Biochemist: The target is an inorganic diphosphatase, or possibly one domain of it. Where does our nanobody sit?

Structural biologist: On a patch of helix, strand and loop that mixes aromatic and charged side chains. All binding effects here are predictions from modelled interfaces, so neither structures nor outcomes are measured.

Biochemist: The target sequence is: MLRTWIGQSVKVVIDRPLGSQHTQHGFTYPVNYGYVPGVPAPDGEDLDAYVLGIDYPLHEFVGVCIAVIHRLDDKDDKLVLAKEGQNFTDEEILTLTAFQEQWFTPVLLRNSSTISAKSVKE

The starting nanobody is: DVQLVESGGGSVQAGGSLRLSCAASGKTSSIKAMGWFRQAPGKEREGVAAGNRYVPLTYYADSVKGRFTVSLDNAENTVYLQMNSLKPEDTALYYCAAVLKNSGASSFDDLEFYWGQGTQVTVSS

Numbering is sequential along each chain, and each step edits the parent, the best design so far. Would a variant with A33V, Y54D and S106V be preferred over the start?

Structural biologist: No, the parent is predicted to bind far better. In it, binder A33 in CDR1 rests on target W103, Y54 in CDR2 on target T105, and the backbone of S106 in CDR3 hydrogen-bonds to target R71 and K78. The variant has no reliable placement, so I can't single out an edit.

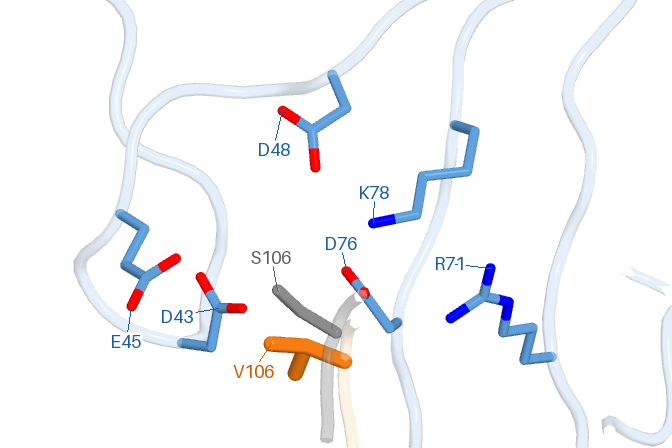
S106V near target R71, D76 and K78, with the old side chain gray, the new one orange and target residues blue. Dashes in these pictures mark polar contacts in a single prediction; only those that persist from model to model count as bonds in the text.

Biochemist: True or false: D109E in CDR3 would boost affinity.

Structural biologist: False; predicted affinity stays level. The longer glutamate keeps the salt bridge to target R16, though it loses contact with target H22. Either acid seems to serve, and D109 stays.

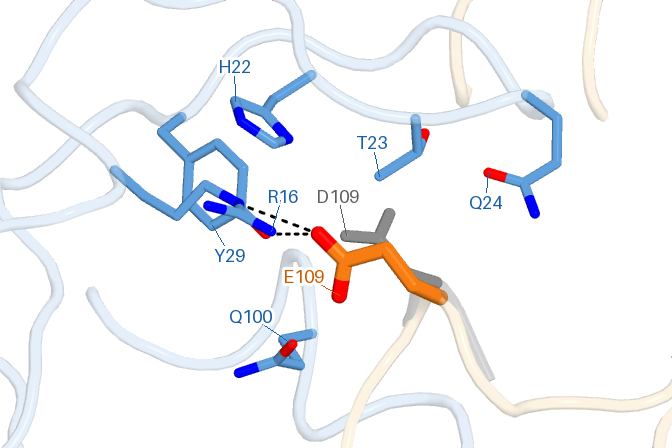
D109E with target R16, H22 and Y29.

Biochemist: What is the expected affinity change for G35W in CDR1?

Structural biologist: A large decrease. The glycine just grazes target W103, and with tryptophan no dependable complex emerges. There is probably no room for a second big ring.

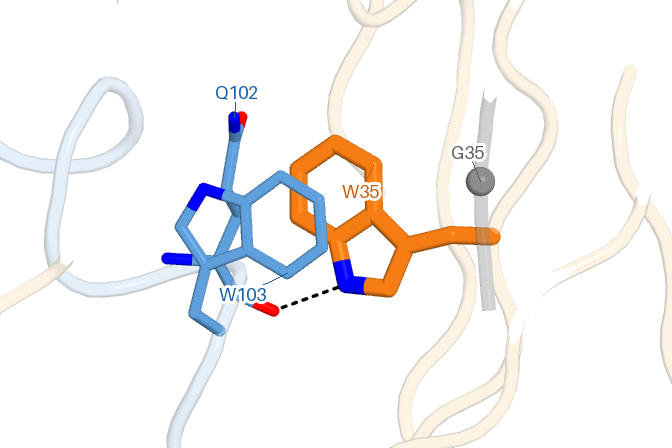
G35W with target Q102 and W103.

Biochemist: Would Y59W in CDR2 be preferred over the parent?

Structural biologist: Yes, it is predicted to bind better, and we keep it. Both rings lie against target A98, F99 and Q102, but the broader indole may cover that helical surface more fully. Elsewhere, binder K32 gains a salt bridge to target D74, while binder V55 leaves target T105.

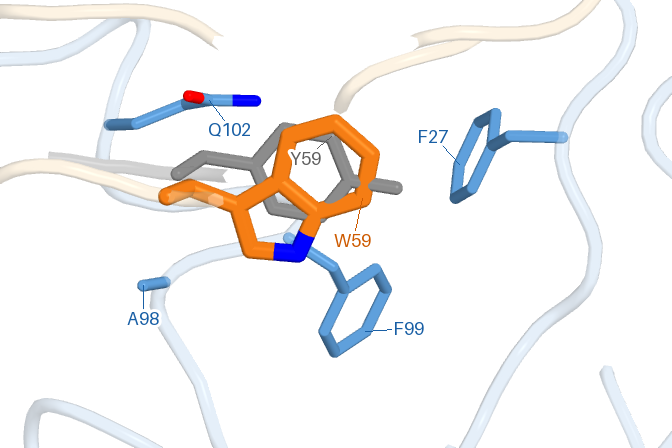
Y59W with target A98, F99 and Q102.

Biochemist: True or false: G35S with A97T would raise affinity.

Structural biologist: False; predicted affinity falls sharply. Binder G35 and A97, at the base of CDR3, both skim target W103, and the variant has no trustworthy pose. Even modest growth may crowd that ring, though either edit could be responsible.

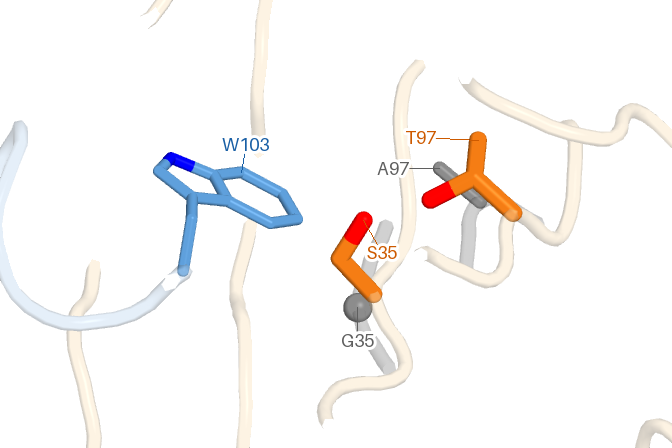
G35S and A97T with target W103.

Biochemist: What change is expected from K101R plus N102G in CDR3?

Structural biologist: None to speak of, so the parent stands. Either base at 101 only brushes target D73. Position 102 bonds to that aspartate through its backbone, which glycine can also do.

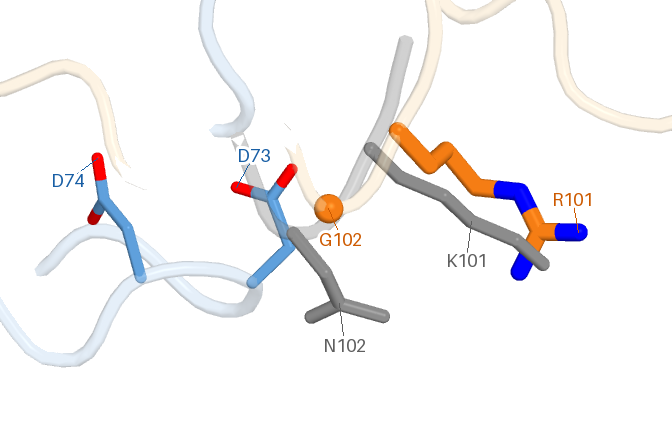
K101R and N102G with target D73 and D74.

Biochemist: Would K32R in CDR1 with F108I in CDR3 beat the parent?

Structural biologist: Yes, predicted binding improves, and both carry forward. Arginine keeps the salt bridges to target D73 and D74 and adds a hydrogen bond to the target W103 backbone. Isoleucine gives up the ring's contacts with target H22 and H25 but retains F27, W103 and a backbone bond to Q100. Binder G51 also gains a backbone bond to target Q102. The credit belongs to the pair.

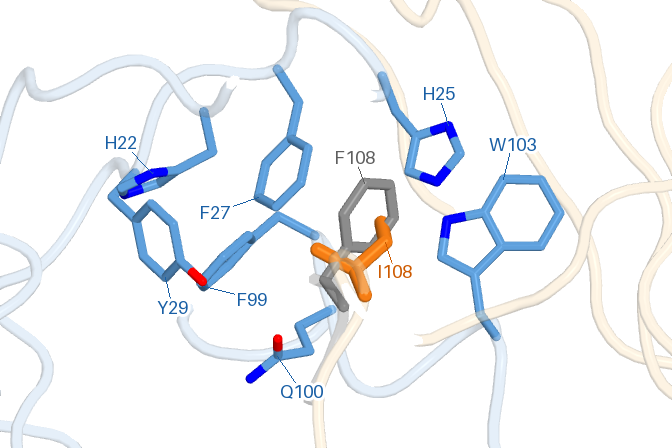
F108I with target H25, F27, Q100 and W103.

Biochemist: True or false: G104K, S107I and D109E, all in CDR3, would boost affinity.

Structural biologist: True, predicted affinity goes up, and this becomes the parent. Isoleucine settles against target Y33, where serine had only glancing contacts with other residues. Glutamate keeps the bridge to target R16 and adds a hydrogen bond to target Y29. Lysine loses glycine's backbone bond to target D74 and finds no steady partner. The added packing may help, but no edit is isolated here.

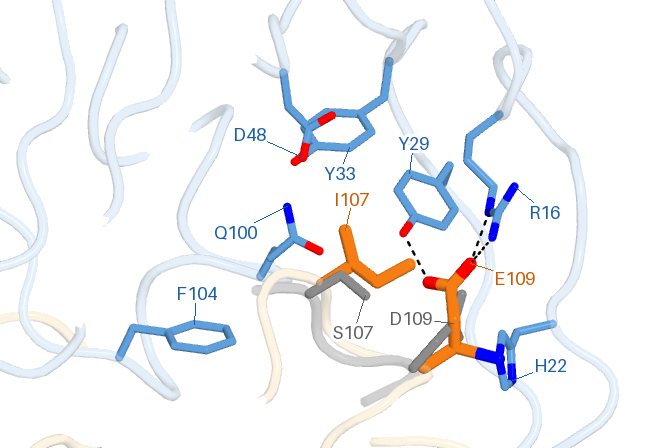
S107I and D109E with target R16, H22, Y29 and Y33.

Biochemist: What is the expected change for A105W in CDR3?

Structural biologist: A decrease. Alanine lightly touches target R71, D74 and F104, and tryptophan only skims the last two. Binder V55 loses target P106, and binder E109 loses packing with target Y29. The bulk may disturb the fit without buying any surface.

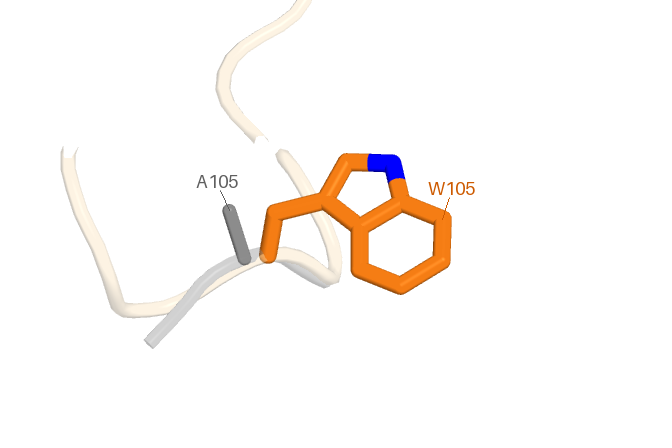
A105W, with no target residue near enough to be drawn.

Biochemist: Would A105T with I107Q be preferred?

Structural biologist: No, the parent is predicted to bind better. Threonine makes the same faint contacts as alanine, glutamine still meets target Y33, and binder E109 loses packing with target R16. A polar amide may suit that ring less than isoleucine, but the contacts settle little.

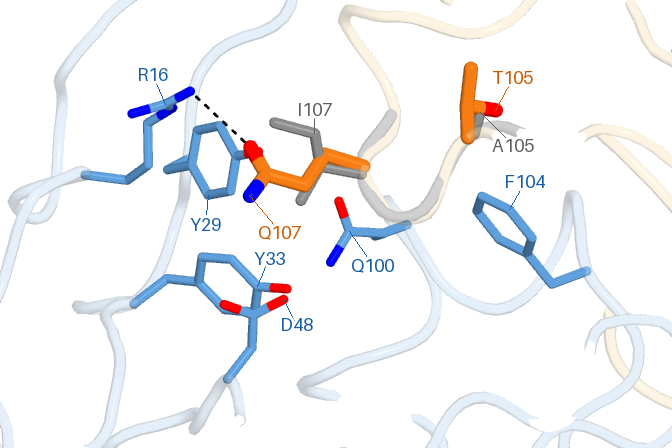
A105T and I107Q with target R16, Y33 and F104.

Biochemist: True or false: R32N, L57T and E109W would raise affinity.

Structural biologist: False; predicted affinity drops steeply. Asparagine forfeits the salt bridges to target D73 and D74. Threonine in CDR2 hydrogen-bonds to target Q102 but abandons leucine's packing along target L94, A98 and E101. Tryptophan touches more residues, yet cannot form the bridge to target R16. The new contacts apparently don't repay those combined losses.

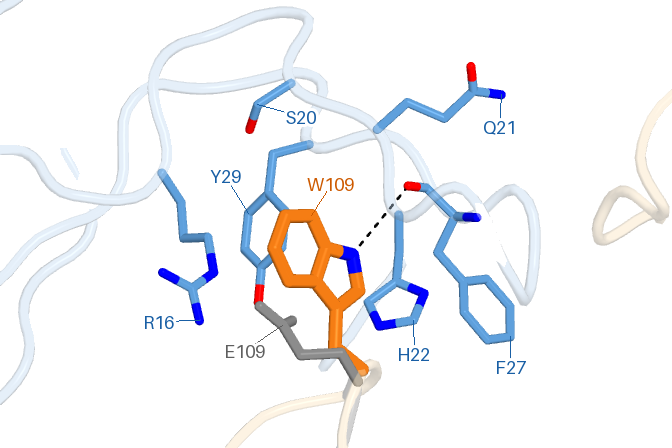
E109W with target R16, H22, F27 and Y29.

Biochemist: What is the expected change for S106R?

Structural biologist: Essentially none, so serine stays. The backbone bonds to target R71 and K78 persist. Arginine gains salt bridges to target D43, D48 and D76, but replaces serine's side-chain hydrogen bonds and sits near the positive target K78. Repulsion and the cost of stripping water from charges may cancel the gain.

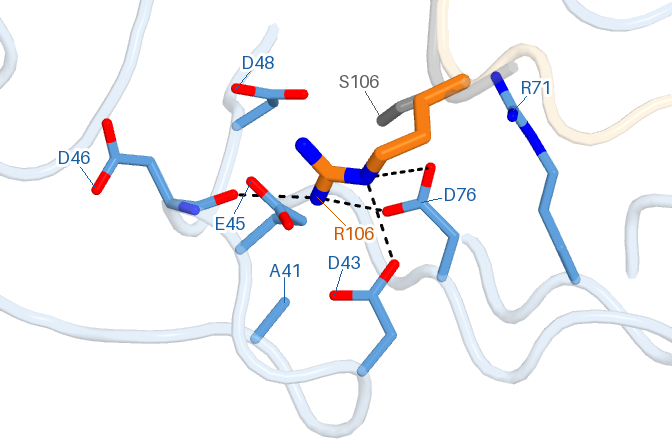
S106R with target D43, D48, R71 and D76.

Biochemist: Would G51E, V55T and F113P together be preferred?

Structural biologist: No, the parent is far ahead in predicted binding. In CDR2, glutamate loses glycine's backbone bond to target Q102, and threonine loosens valine's contact with target P106. In CDR3, phenylalanine nestles among target H25, F27 and W103, whereas proline scarcely reaches H25. Any of these losses could matter.

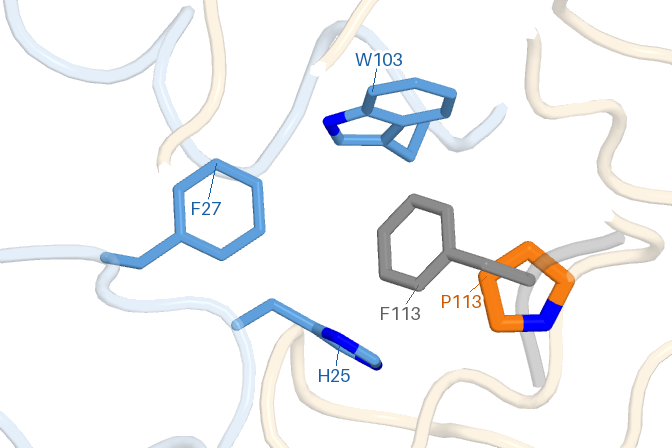
F113P with target H25, F27 and W103.

Biochemist: True or false: N102P would boost affinity.

Structural biologist: False; computed affinity is about the same, and the parent stays. The backbone bond to target D73 goes, as proline has no amide hydrogen. Neighbouring binder S103 gains one to target D74, perhaps compensating.

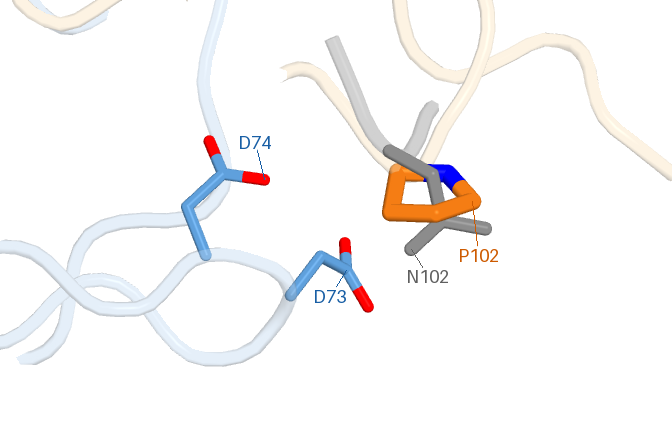
N102P with target D73 and D74.

Biochemist: What change is expected from G35D with S106Q?

Structural biologist: A large decrease, with no credible pose to inspect. The edits replace the glycine beside target W103 and the serine bonded to target D76 and K78. I suspect G35D, since position 106 tolerates arginine and each variant at 35 fares badly, but this pair can't prove it.

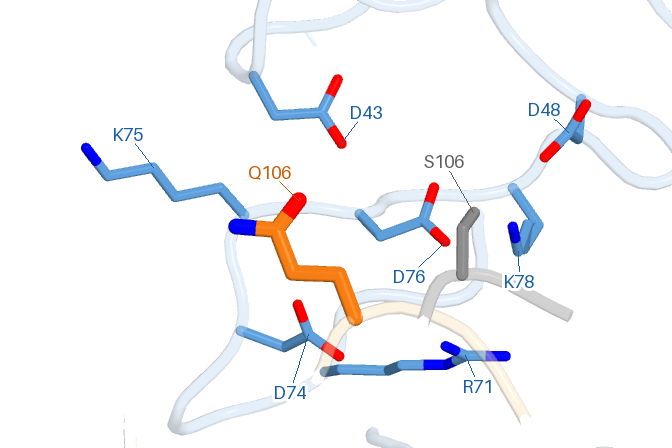
S106Q with target R71, D76 and K78.

Biochemist: Would reverting with E109D be preferred?

Structural biologist: No; neither is predicted to bind better, so E109 remains. Aspartate also bridges to target R16 and hydrogen-bonds to target Y29. That suggests the earlier three-edit gain owes more to G104K, S107I or both.

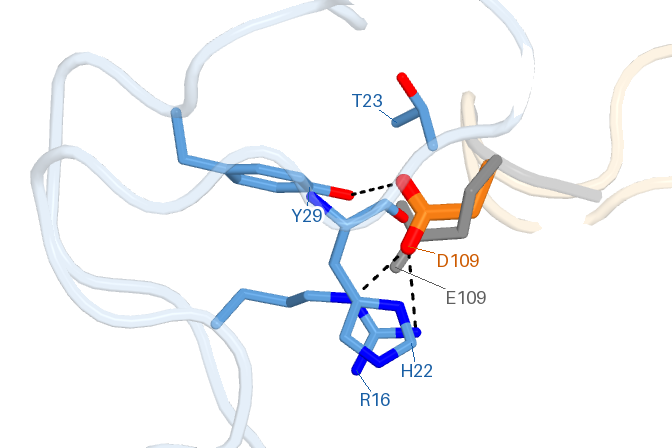
E109D with target R16, H22, T23 and Y29.

Biochemist: True or false: R32N, A33N and S103N would raise affinity.

Structural biologist: False; predicted affinity falls a long way. Binder N33 adds a hydrogen bond to the target Q102 backbone, and binder N103 in CDR3 sits closer against target D74. But N32 again lacks the bridges to target D73 and D74. Both R32N variants suggest that charge matters, though neither isolates it.

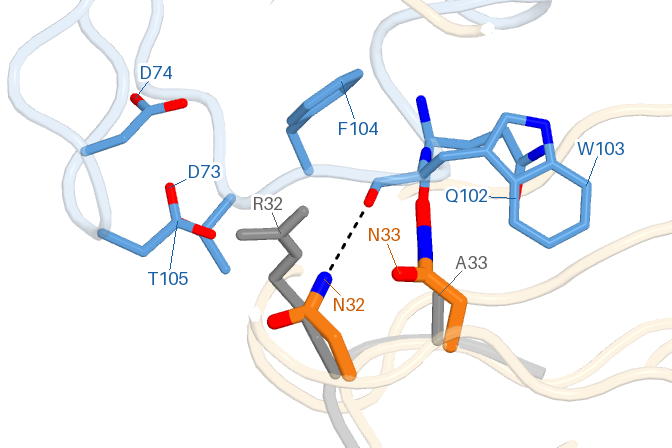
R32N and A33N with target D73, D74, Q102 and W103.

Biochemist: What is the expected change for A105T with I108Y?

Structural biologist: A large decrease. Threonine's contacts stay slight. Tyrosine reaches target H25 but loses packing with target Q100, while binder F37 loses target F27 and binder G51 its bond to target Q102. The ring may wedge the surfaces apart, although A105T could contribute.

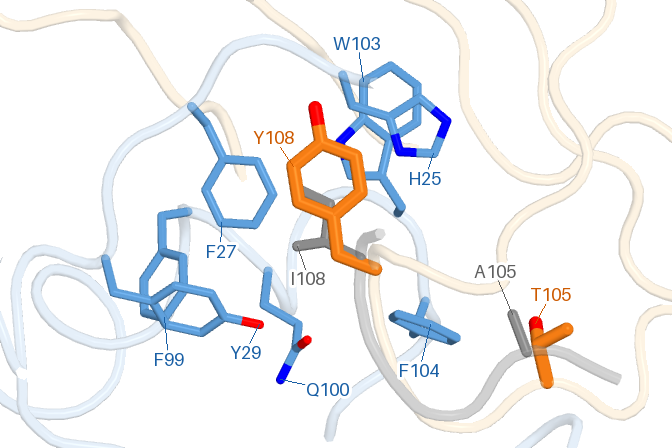
A105T and I108Y with target H25, F27, Q100 and W103.

Biochemist: Which design is best overall?

Structural biologist: The one carrying K32R, Y59W, G104K, S107I, F108I and D109E. It is predicted to bind far better than the start, with a confidently modelled interface: DVQLVESGGGSVQAGGSLRLSCAASGKTSSIRAMGWFRQAPGKEREGVAAGNRYVPLTWYADSVKGRFTVSLDNAENTVYLQMNSLKPEDTALYYCAAVLKNSKASIIEDLEFYWGQGTQVTVSS

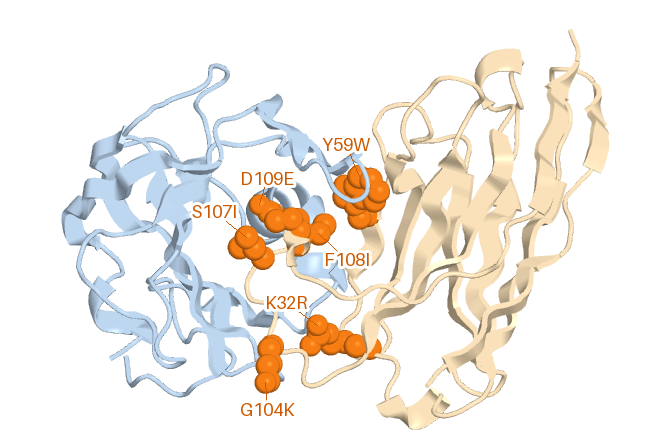
The final complex, with the target pale blue, the binder pale orange and side chains that differ from the start as orange spheres.

Biochemist: So what does this target want from a binder?

Structural biologist: The predictions favor a snug nonpolar cradle for target W103, formed by binder A33, F37, A50, V99, I108, L111 and F113, with glycine kept at 35. Along the target helix, they favor tryptophan at binder 59, alongside L57 and the hydrogen bonds from G51 and N52. Around that core, they favor a base at 32 for target D73 and D74, either acid at 109 for target R16, and probably isoleucine at 107 for target Y33. Binder 106 holds target R71 and K78 through its backbone, and 101 and 102 look tolerant.

They disfavor bulk at 35 and 105. With less certainty, since those edits come in groups, they also disfavor tyrosine at 108, proline at 113 and giving up the charges at 32 and 109.